Minibinder design against a Paenibacillus DUF2508 protein

The target is the DUF2508 domain-containing protein from Paenibacillus sp. IHBB 10380.

Target sequence: MKKTWNSWFKKELEEERAEKRSLYTEVLRARARWEEAVMYFEEASGVEEIDYAIHMLEAAEIKYQMYLKQAKKIGLDRSQIYDVEESAV

Starting binder sequence: RRRRRRERRLLRRYLKAAQILAEELEEKSEDADDDVEDFIDQSKDVLDKFQEFLDESDDDVDVDKIAEFRRIALKVVRDLVSALKKLA

The two are predicted to dock like this:
């Protein structure tokens, strides 16, 4: 009884932390995709490559903004997001 | 501050891509009609204005203005791609 009740609370807390970690990871991944698209633009030398890079960039930007909006909703700290960004550089 | 740097980097890359495309379109359309030549000239004028803006702006520039120019530059890139695809 006591073990089951404590297990329920611990599970609920772990699920909340897992959701925040998952969203944080998606923000980082979306930013990385955006940065890759920018770098791909730099190296694109033909019409088809540039066209592809534009589509990559637009899709990545939409996804990045979508996850940033969700992060703001759940109160993720911007310093946590930017701290990882600075480390990745 | 970070948004400003990102927007400037994007604008700079869009301008570079557009310059490449405009030069390729001009080369491949040497017998082009007046409409295509006008389009190339207008595109080059926009790119020159935005490059001058980048060269003259610093950390004080309004980030919303940079973002506006970025969106316009993206449209120029898309239009140049479309024109080049019609020649292929």
């Amino acid at each position: 009884m006591k073990k089951t009740w404590n297990s329920w609370f611990k599970k609920e807390l772990e699920e909340e932390r897992a959701e925040k970690r998952s969203l944080y990871t998606e923000v980082l991944r979306a930013r990385a995709r955006w940065e890759e698209a920018v770098m791909y633009f730099e190296e694109a030398s033909g019409v088809e490559e540039i066209d592809y890079a534009i589509h990559m960039l637009e899709a990545a930007e939409i996804k990045y903004q979508m996850y940033l909006k969700q992060a703001k909703k759940i109160g993720l700290d911007r310093s946590q997001i930017y701290d990882v960004e600075e480390s990745a550089v | 501050r970070r948004r400003r740097r990102r927007e400037r980097r994007l604008l700079r890359r869009y301008l570079k891509a557009a310059q490449i495309l405009a030069e390729e379109l001009e080369e491949k359309s040497e017998d082009a009609d007046d409409d295509v030549e006008d389009f190339i000239d207008q595109s080059k004028d926009v790119l020159d204005k935005f490059q001058e803006f980048l060269d003259e702006s610093d950390d004080d520039v309004d980030v919303d203005k940079i973002a506006e120019f970025r969106r316009i530059a993206l449209k120029v890139v898309r239009d140049l791609v479309s024109a080049l695809k019609k020649l292929a």

All structures and outcomes described here come from computation, and none is measured in an experiment.

Trial 1. With R2->F + R6->Y + A17->M + E24->Y in helix 1, the binder's predicted hold on the target is essentially unchanged. Neither version has a reliable placement on the target, so the larger hydrophobic groups have no identifiable partners. The starting design remains the parent sequence, meaning the best so far and the basis for the next trial.

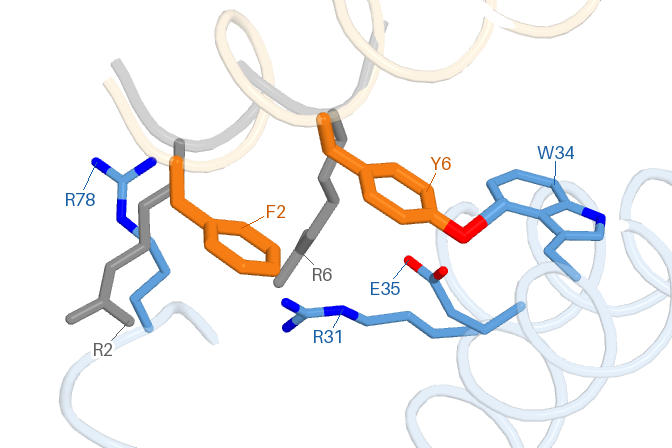
R6->Y and R2->F with target R31, W34, E35 and R78, showing old side chains in gray, new ones in orange and target residues in blue. Only one of the repeated predictions is pictured each time, with dashes for its possible hydrogen bonds; the text follows the consensus of the predictions, so the two can differ.

Trial 2. Computed against the parent sequence, I20->E in helix 1 is positive for binding. The binder now has a defined placement, with E20 hydrogen bonding to target S45 and the backbone of target G46. A carboxylate can accept hydrogen bonds from this loop where isoleucine cannot, which may help position the helix. The mutation is kept.

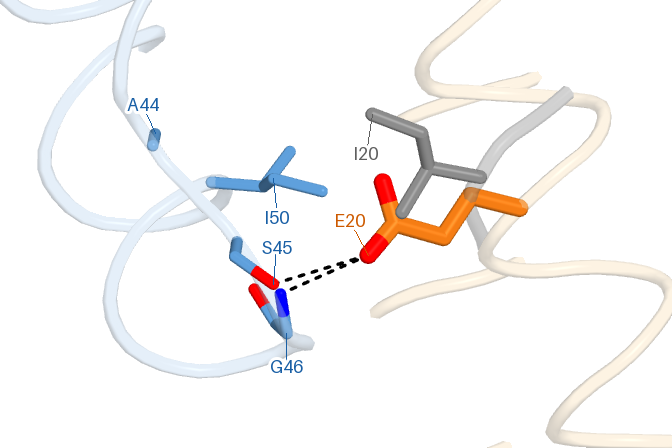
I20->E with target A44, S45, G46 and I50.

Trial 3. According to the prediction, the A17->G variant binds far worse than the parent sequence. A17 in helix 1 rests against target F41 and I50, whereas the variant cannot be placed reliably. Glycine probably both removes a useful methyl group and destabilizes the helix. Alanine stays.

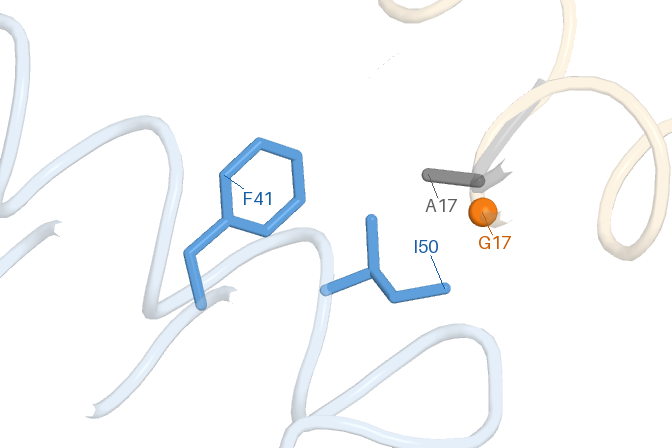
A17->G with target F41 and I50.

Trial 4. The L10->F + L74->Y + R78->K + L84->I variant is expected to bind less strongly and is dropped. In the parent sequence, L10 in helix 1 meets target F41. On helix 3, L74 touches target I54 and E58, R78 forms a salt bridge with that glutamate, and L84 meets target V47. The new rings may crowd the interface, but the variant's placement is uncertain and no mutation is isolated.

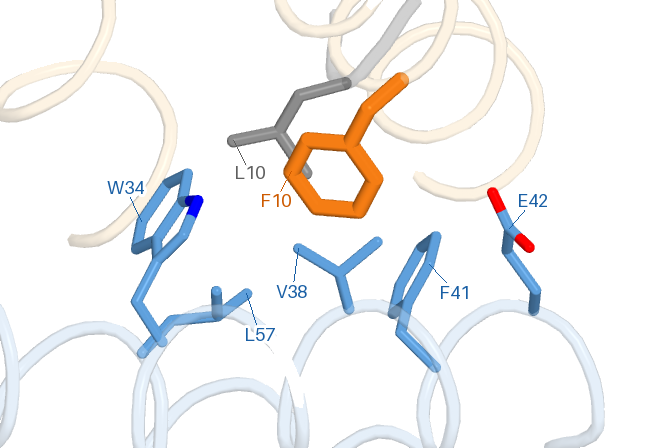
L10->F with target W34, V38, F41, E42 and L57.

Trial 5. Consider Y14->D + L74->R. Relative to the parent sequence, predicted affinity is sharply lowered. Y14 in helix 1 lies against target F41 and L57, and L74 against target I54 and E58. The variant has no dependable placement and is discarded. Trading a ring for a charge beside hydrophobic residues is a plausible cause, though R74 may contribute.

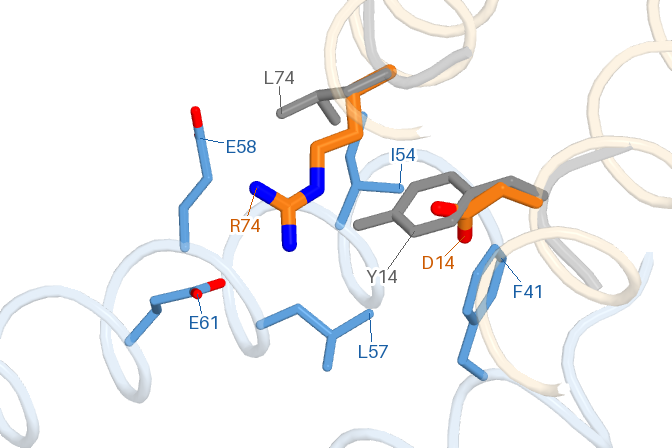
L74->R and Y14->D with target F41, I54, L57, E58 and E61.

Trial 6. With E24->Y + V81->E, the modelled hold on the target loosens. E24 only grazes target G46 and V47, while V81 in helix 3 sits against target V47 and D51. The new contacts are uncertain, but glutamate could lose the hydrophobic contact and repel the aspartate. Neither mutation is kept.

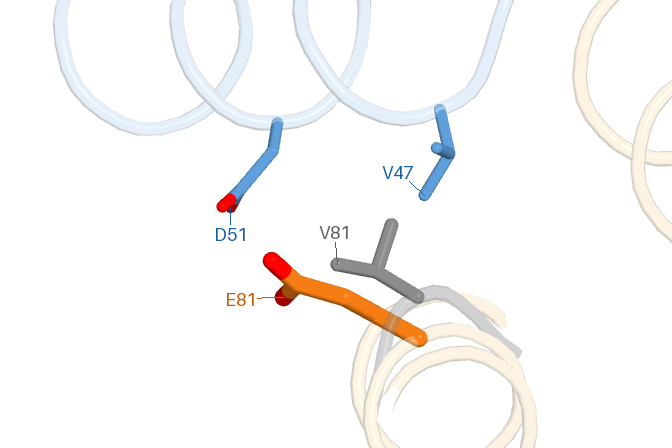
V81->E with target V47 and D51.

Trial 7. The computed effect of R6->M + K85->Y is positive for binding. M6 retains the arginine's contact with target W34 and adds target V38. On helix 3, Y85 replaces a salt bridge to target D51 with a hydrogen bond and lies against both that residue and target V47. Elsewhere, binder R2 and R9 gain salt bridges to target E35 and E42, respectively, although R2 nears the like-charged target R31 and binder L10 leaves target F41. Broader hydrophobic coverage may explain the gain, and both mutations carry forward.

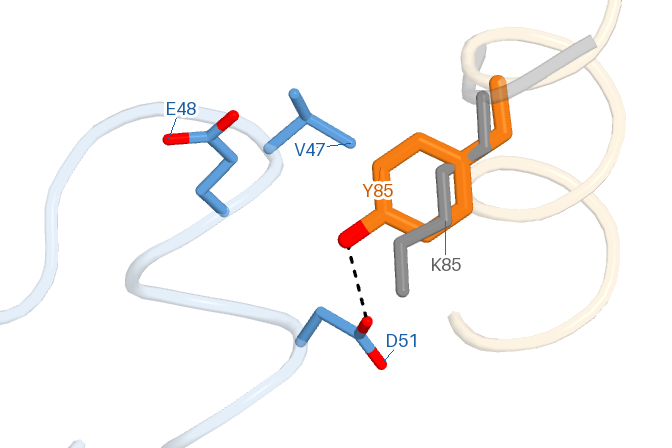
K85->Y with target V47, E48 and D51.

Trial 8. According to the prediction, the R13->A + V81->I variant binds better than the parent sequence. In helix 1, A13 still touches target F41 but gives up the arginine's contact with target E42 and its hydrogen bonds to the target backbone at F41 and A44. I81 offers a larger side chain to target V47 and D51. Binder R9, Y14 and K16 gain contacts with target V38, I54 and E42, respectively, while binder R70 loses its salt bridge to target E61. The helices may seat more closely, and the pair is adopted with shared credit.

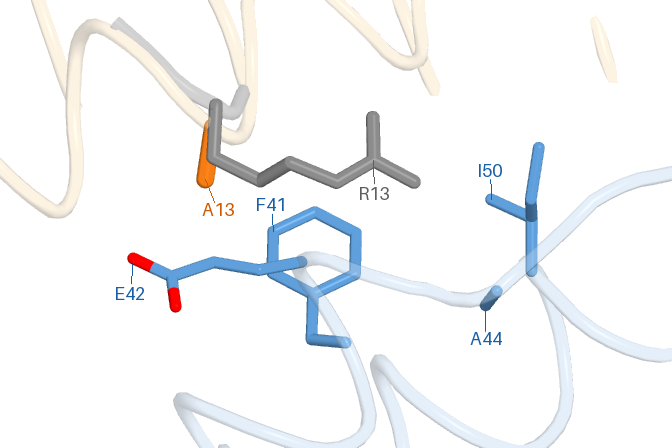
R13->A with target F41, E42, A44 and I50.

Trial 9. The K16->R variant is predicted to bind about as strongly as the parent sequence. K16 in helix 1 hydrogen bonds to the target backbone at E42, and arginine extends this to F41 and A44. The extra bonds bring no clear benefit, perhaps because water competes for them. The variant is not adopted.

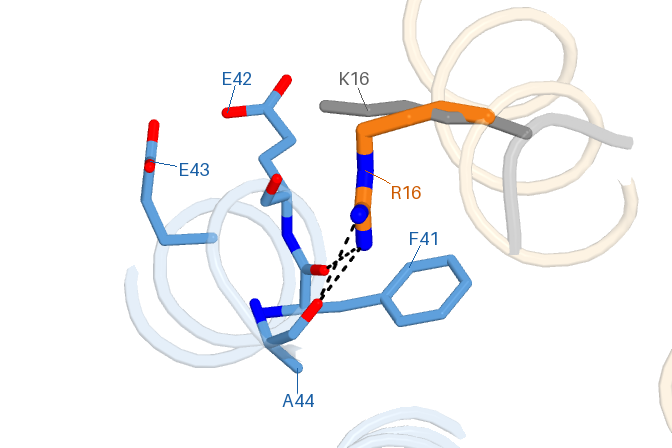
K16->R with target F41, E42, E43 and A44.

Trial 10. Consider R8->M + L74->K. Computed affinity is neither raised nor lowered appreciably. Position 8 in helix 1 makes no lasting target contact with either residue. K74 gives up the leucine's contact with target I54 and just brushes target E58, while packing along helix 1 rearranges. Leucine appears dispensable here, but the parent sequence stands.

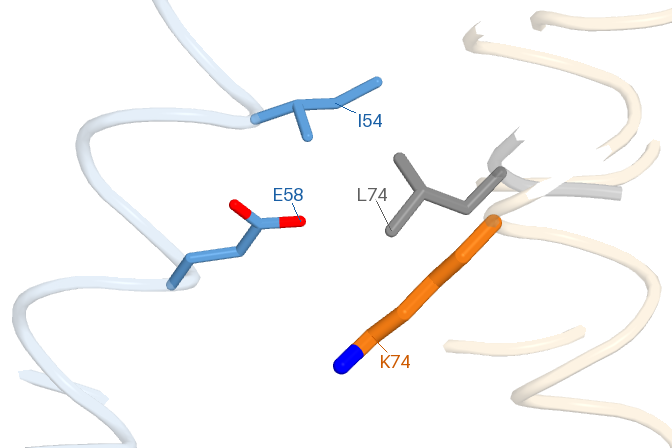
L74->K with target I54 and E58.

Trial 11. With R1->S + R2->H + K16->R + L74->K, the predicted hold on the target tightens. Terminal position 1 stays free, and position 2 trades a faint contact with target E85 for faint ones with target R31 and E35. R16 again bonds to the target backbone at F41, E42 and A44, and K74 exchanges contact with target I54 for a salt bridge to target E58. The latter two mutations gave no gain earlier, so the benefit may depend on the terminal changes or on the combination. All four carry forward.

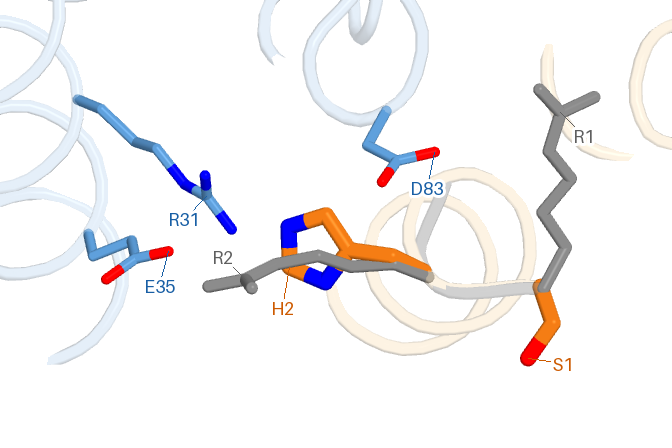
R2->H and R1->S with target R31, E35 and D83.

Trial 12. Computed against the parent sequence, R3->Q + L10->Q + E20->P + E24->R in helix 1 is strongly negative for binding. The binder docks differently: Q10 moves from target V38 to S45 and I50, R24 pairs with target E61, and position 3 remains unengaged. P20 loses the hydrogen bonds to the target loop and probably distorts the helix, though its share of the loss is unknown. The set is discarded.

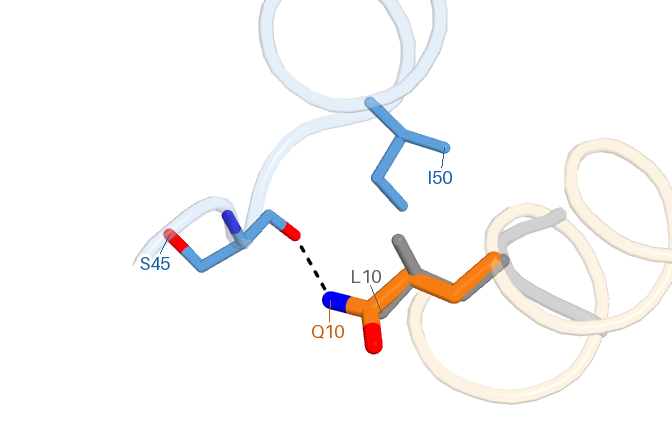
L10->Q with target S45 and I50.

Trial 13. According to the prediction, the V77->I variant binds much like the parent sequence. Either residue on helix 3 rests against target I54, so the extra carbon seems tolerated. Binder R70 regains its salt bridge to target E61 without evident benefit, and valine stays.

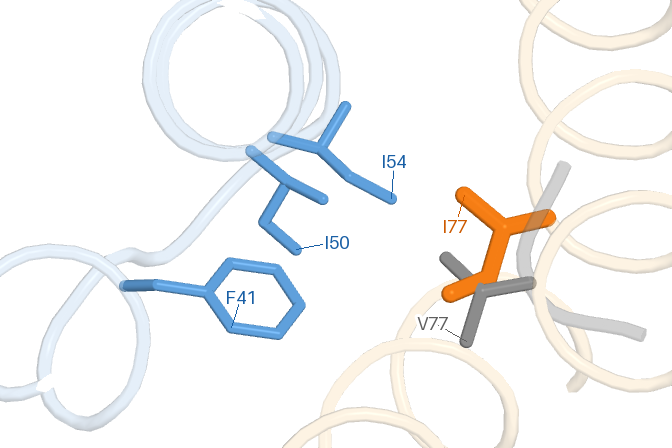
V77->I with target F41, I50 and I54.

Trial 14. The A13->W + V77->Y variant is expected to bind much less strongly and is dropped. W13 reaches beyond target F41 to V38 and L57, while Y77 leaves target I54 and hydrogen bonds to target D51. The binder shifts, and despite new contacts elsewhere, its R9 loses the salt bridge to target E42 and its L10 leaves target V38. One or both rings are probably too bulky for the original fit.

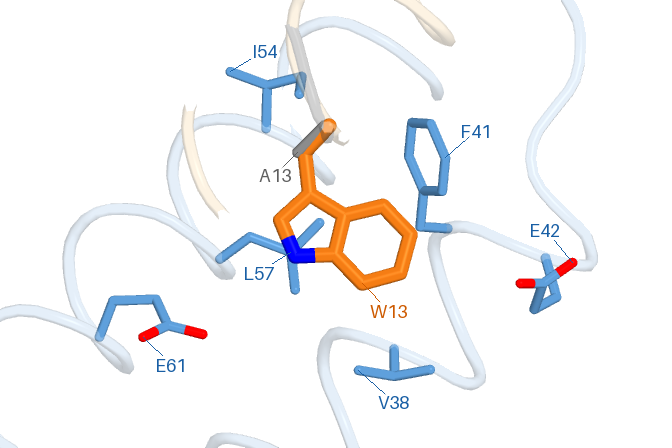
A13->W with target V38, F41, E42, I54, L57 and E61.

Trial 15. Consider H2->R + E20->I. Predicted affinity stays about level, and the parent sequence is retained. R2 forms a salt bridge to target E35 but lies near the positive target R31. I20 trades the loop hydrogen bonds for hydrophobic contact with target I50. The mutations may offset each other, or E20 may matter less in this more developed interface.

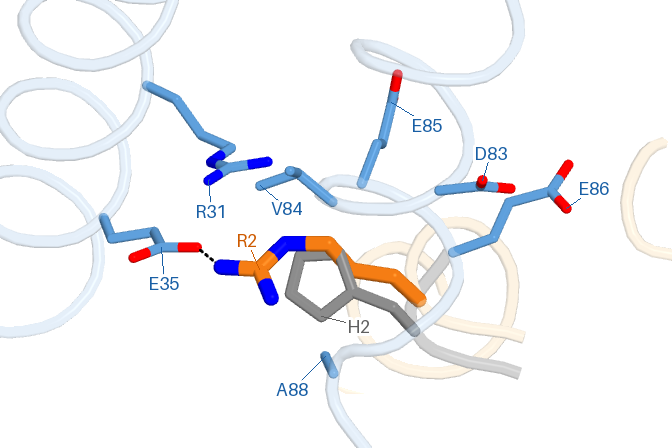
H2->R with target R31, E35, E85 and neighbors.

Trial 16. The computed outcome of E37->Q + R70->Q is flat for binding. Neither binder position, in helices 2 and 3 respectively, holds a consistent target contact before or after, which likely explains why removing their charges matters little. Neither mutation is kept.

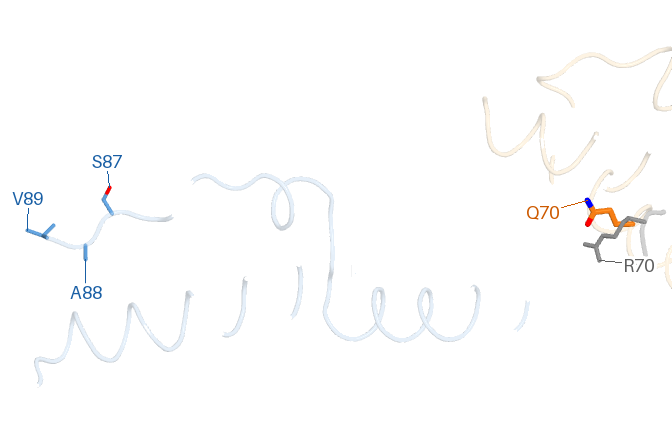
R70->Q with target S87, A88 and V89.

Trial 17. According to the prediction, the A13->H + A17->I + E24->P + I81->M variant binds worse than the parent sequence. H13 adds a hydrogen bond to the backbone of target F41, I17 keeps target F41 and I50, M81 adds target I50, and P24 loses a glancing contact. However, binder R16 loses its hydrogen bonds to the target backbone. Larger residues at 13 and 17 may push helix 1 away, or proline may distort it. The set is rejected.

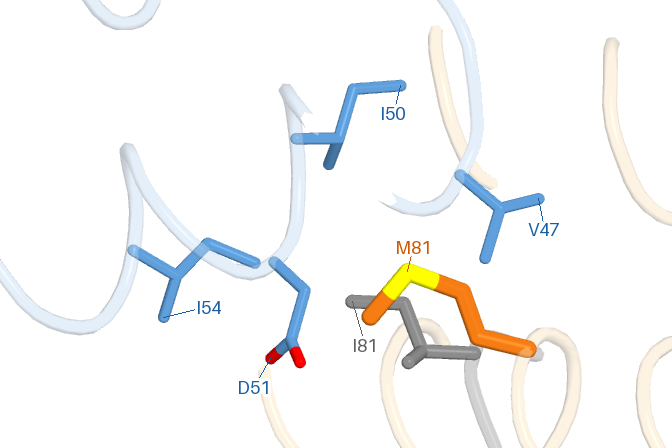
I81->M with target V47, I50, D51 and I54.

Trial 18. The R70->N variant is modelled to bind about as strongly as the parent sequence and is not adopted. Neither side chain engages the target consistently. Binder H2 gains a hydrogen bond to target E35 and binder L10 moves from target V38 to F41, with no apparent net effect.

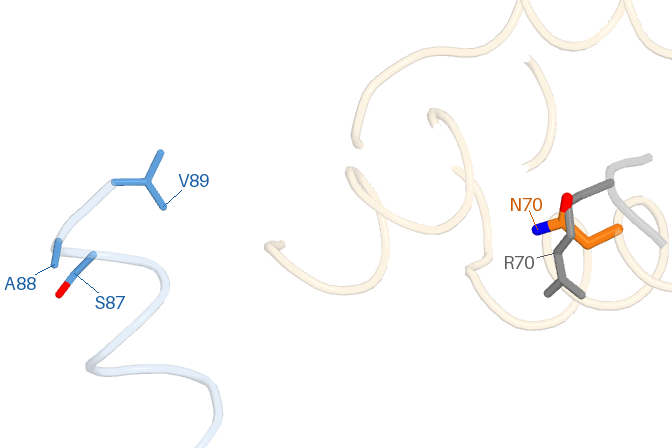
R70->N with target S87, A88 and V89.

Trial 19. Consider Y14->F + R78->Y. Predicted affinity is largely unaltered, so the parent sequence stands. F14 keeps the contacts with target F41, I54 and L57, suggesting that the hydroxyl is dispensable. Y78 replaces the salt bridge to target E58 with a hydrogen bond and adds contact with target I54, possibly an even trade.

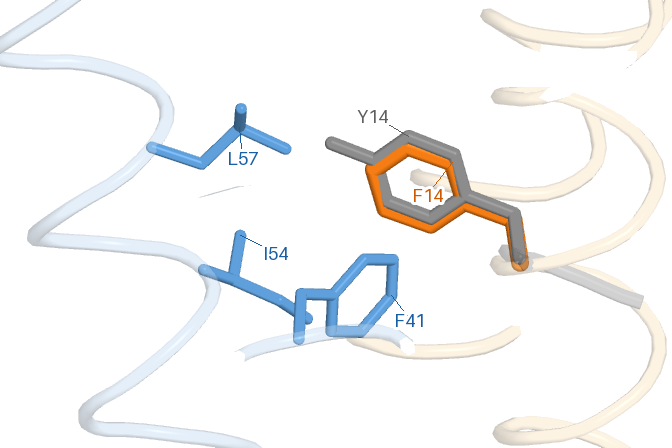
Y14->F with target F41, I54 and L57.

The best design overall comes from trial 11 and is predicted to bind far better than the start, with a confidently modelled interface. It carries R1->S + R2->H + R6->M + R13->A + K16->R + I20->E + L74->K + V81->I + K85->Y.

Final binder sequence: SHRRRMERRLLRAYLRAAQELAEELEEKSEDADDDVEDFIDQSKDVLDKFQEFLDESDDDVDVDKIAEFRRIAKKVVRDLISALYKLA

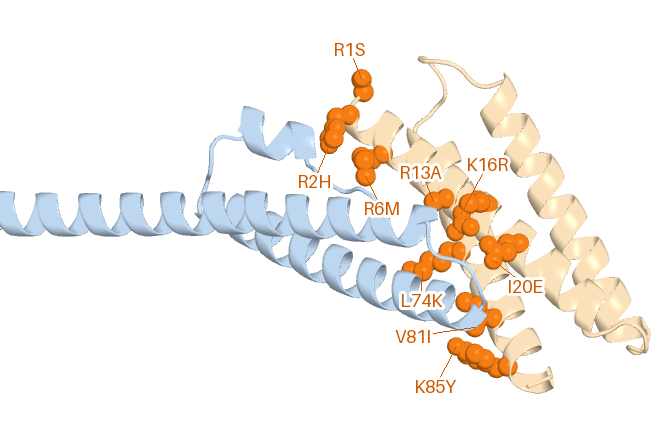
The final complex, with the target pale blue, the binder pale orange and side chains that differ from the start as orange spheres.

The predictions favor a binder whose helices 1 and 3 cover the target's hydrophobic F41, V47, I50, I54 and L57. On the binder, that means alanine at 13 and 17, an aromatic ring at 14, valine or isoleucine at 77, and aliphatic residues at 21, 81 and 84. Binder M6 and L10 extend the coverage to target W34 and V38, and binder Y85 meets target V47 and D51.

Around this core, the favored design pairs binder R9 with target E42, and binder K74 and R78 with target E58. Binder R16 and E20 hydrogen bond in and beside the target's A44 to G46 loop. These polar positions appear more flexible in what they accept, and many of the preferences rest on combined mutations.

The predictions disfavor glycine at binder position 17. Grouped mutations also argue against bulky rings at 13 and 77, acidic residues at 14 and 81, and proline within helix 1. Changes at binder positions 8, 37 and 70 show no predicted benefit.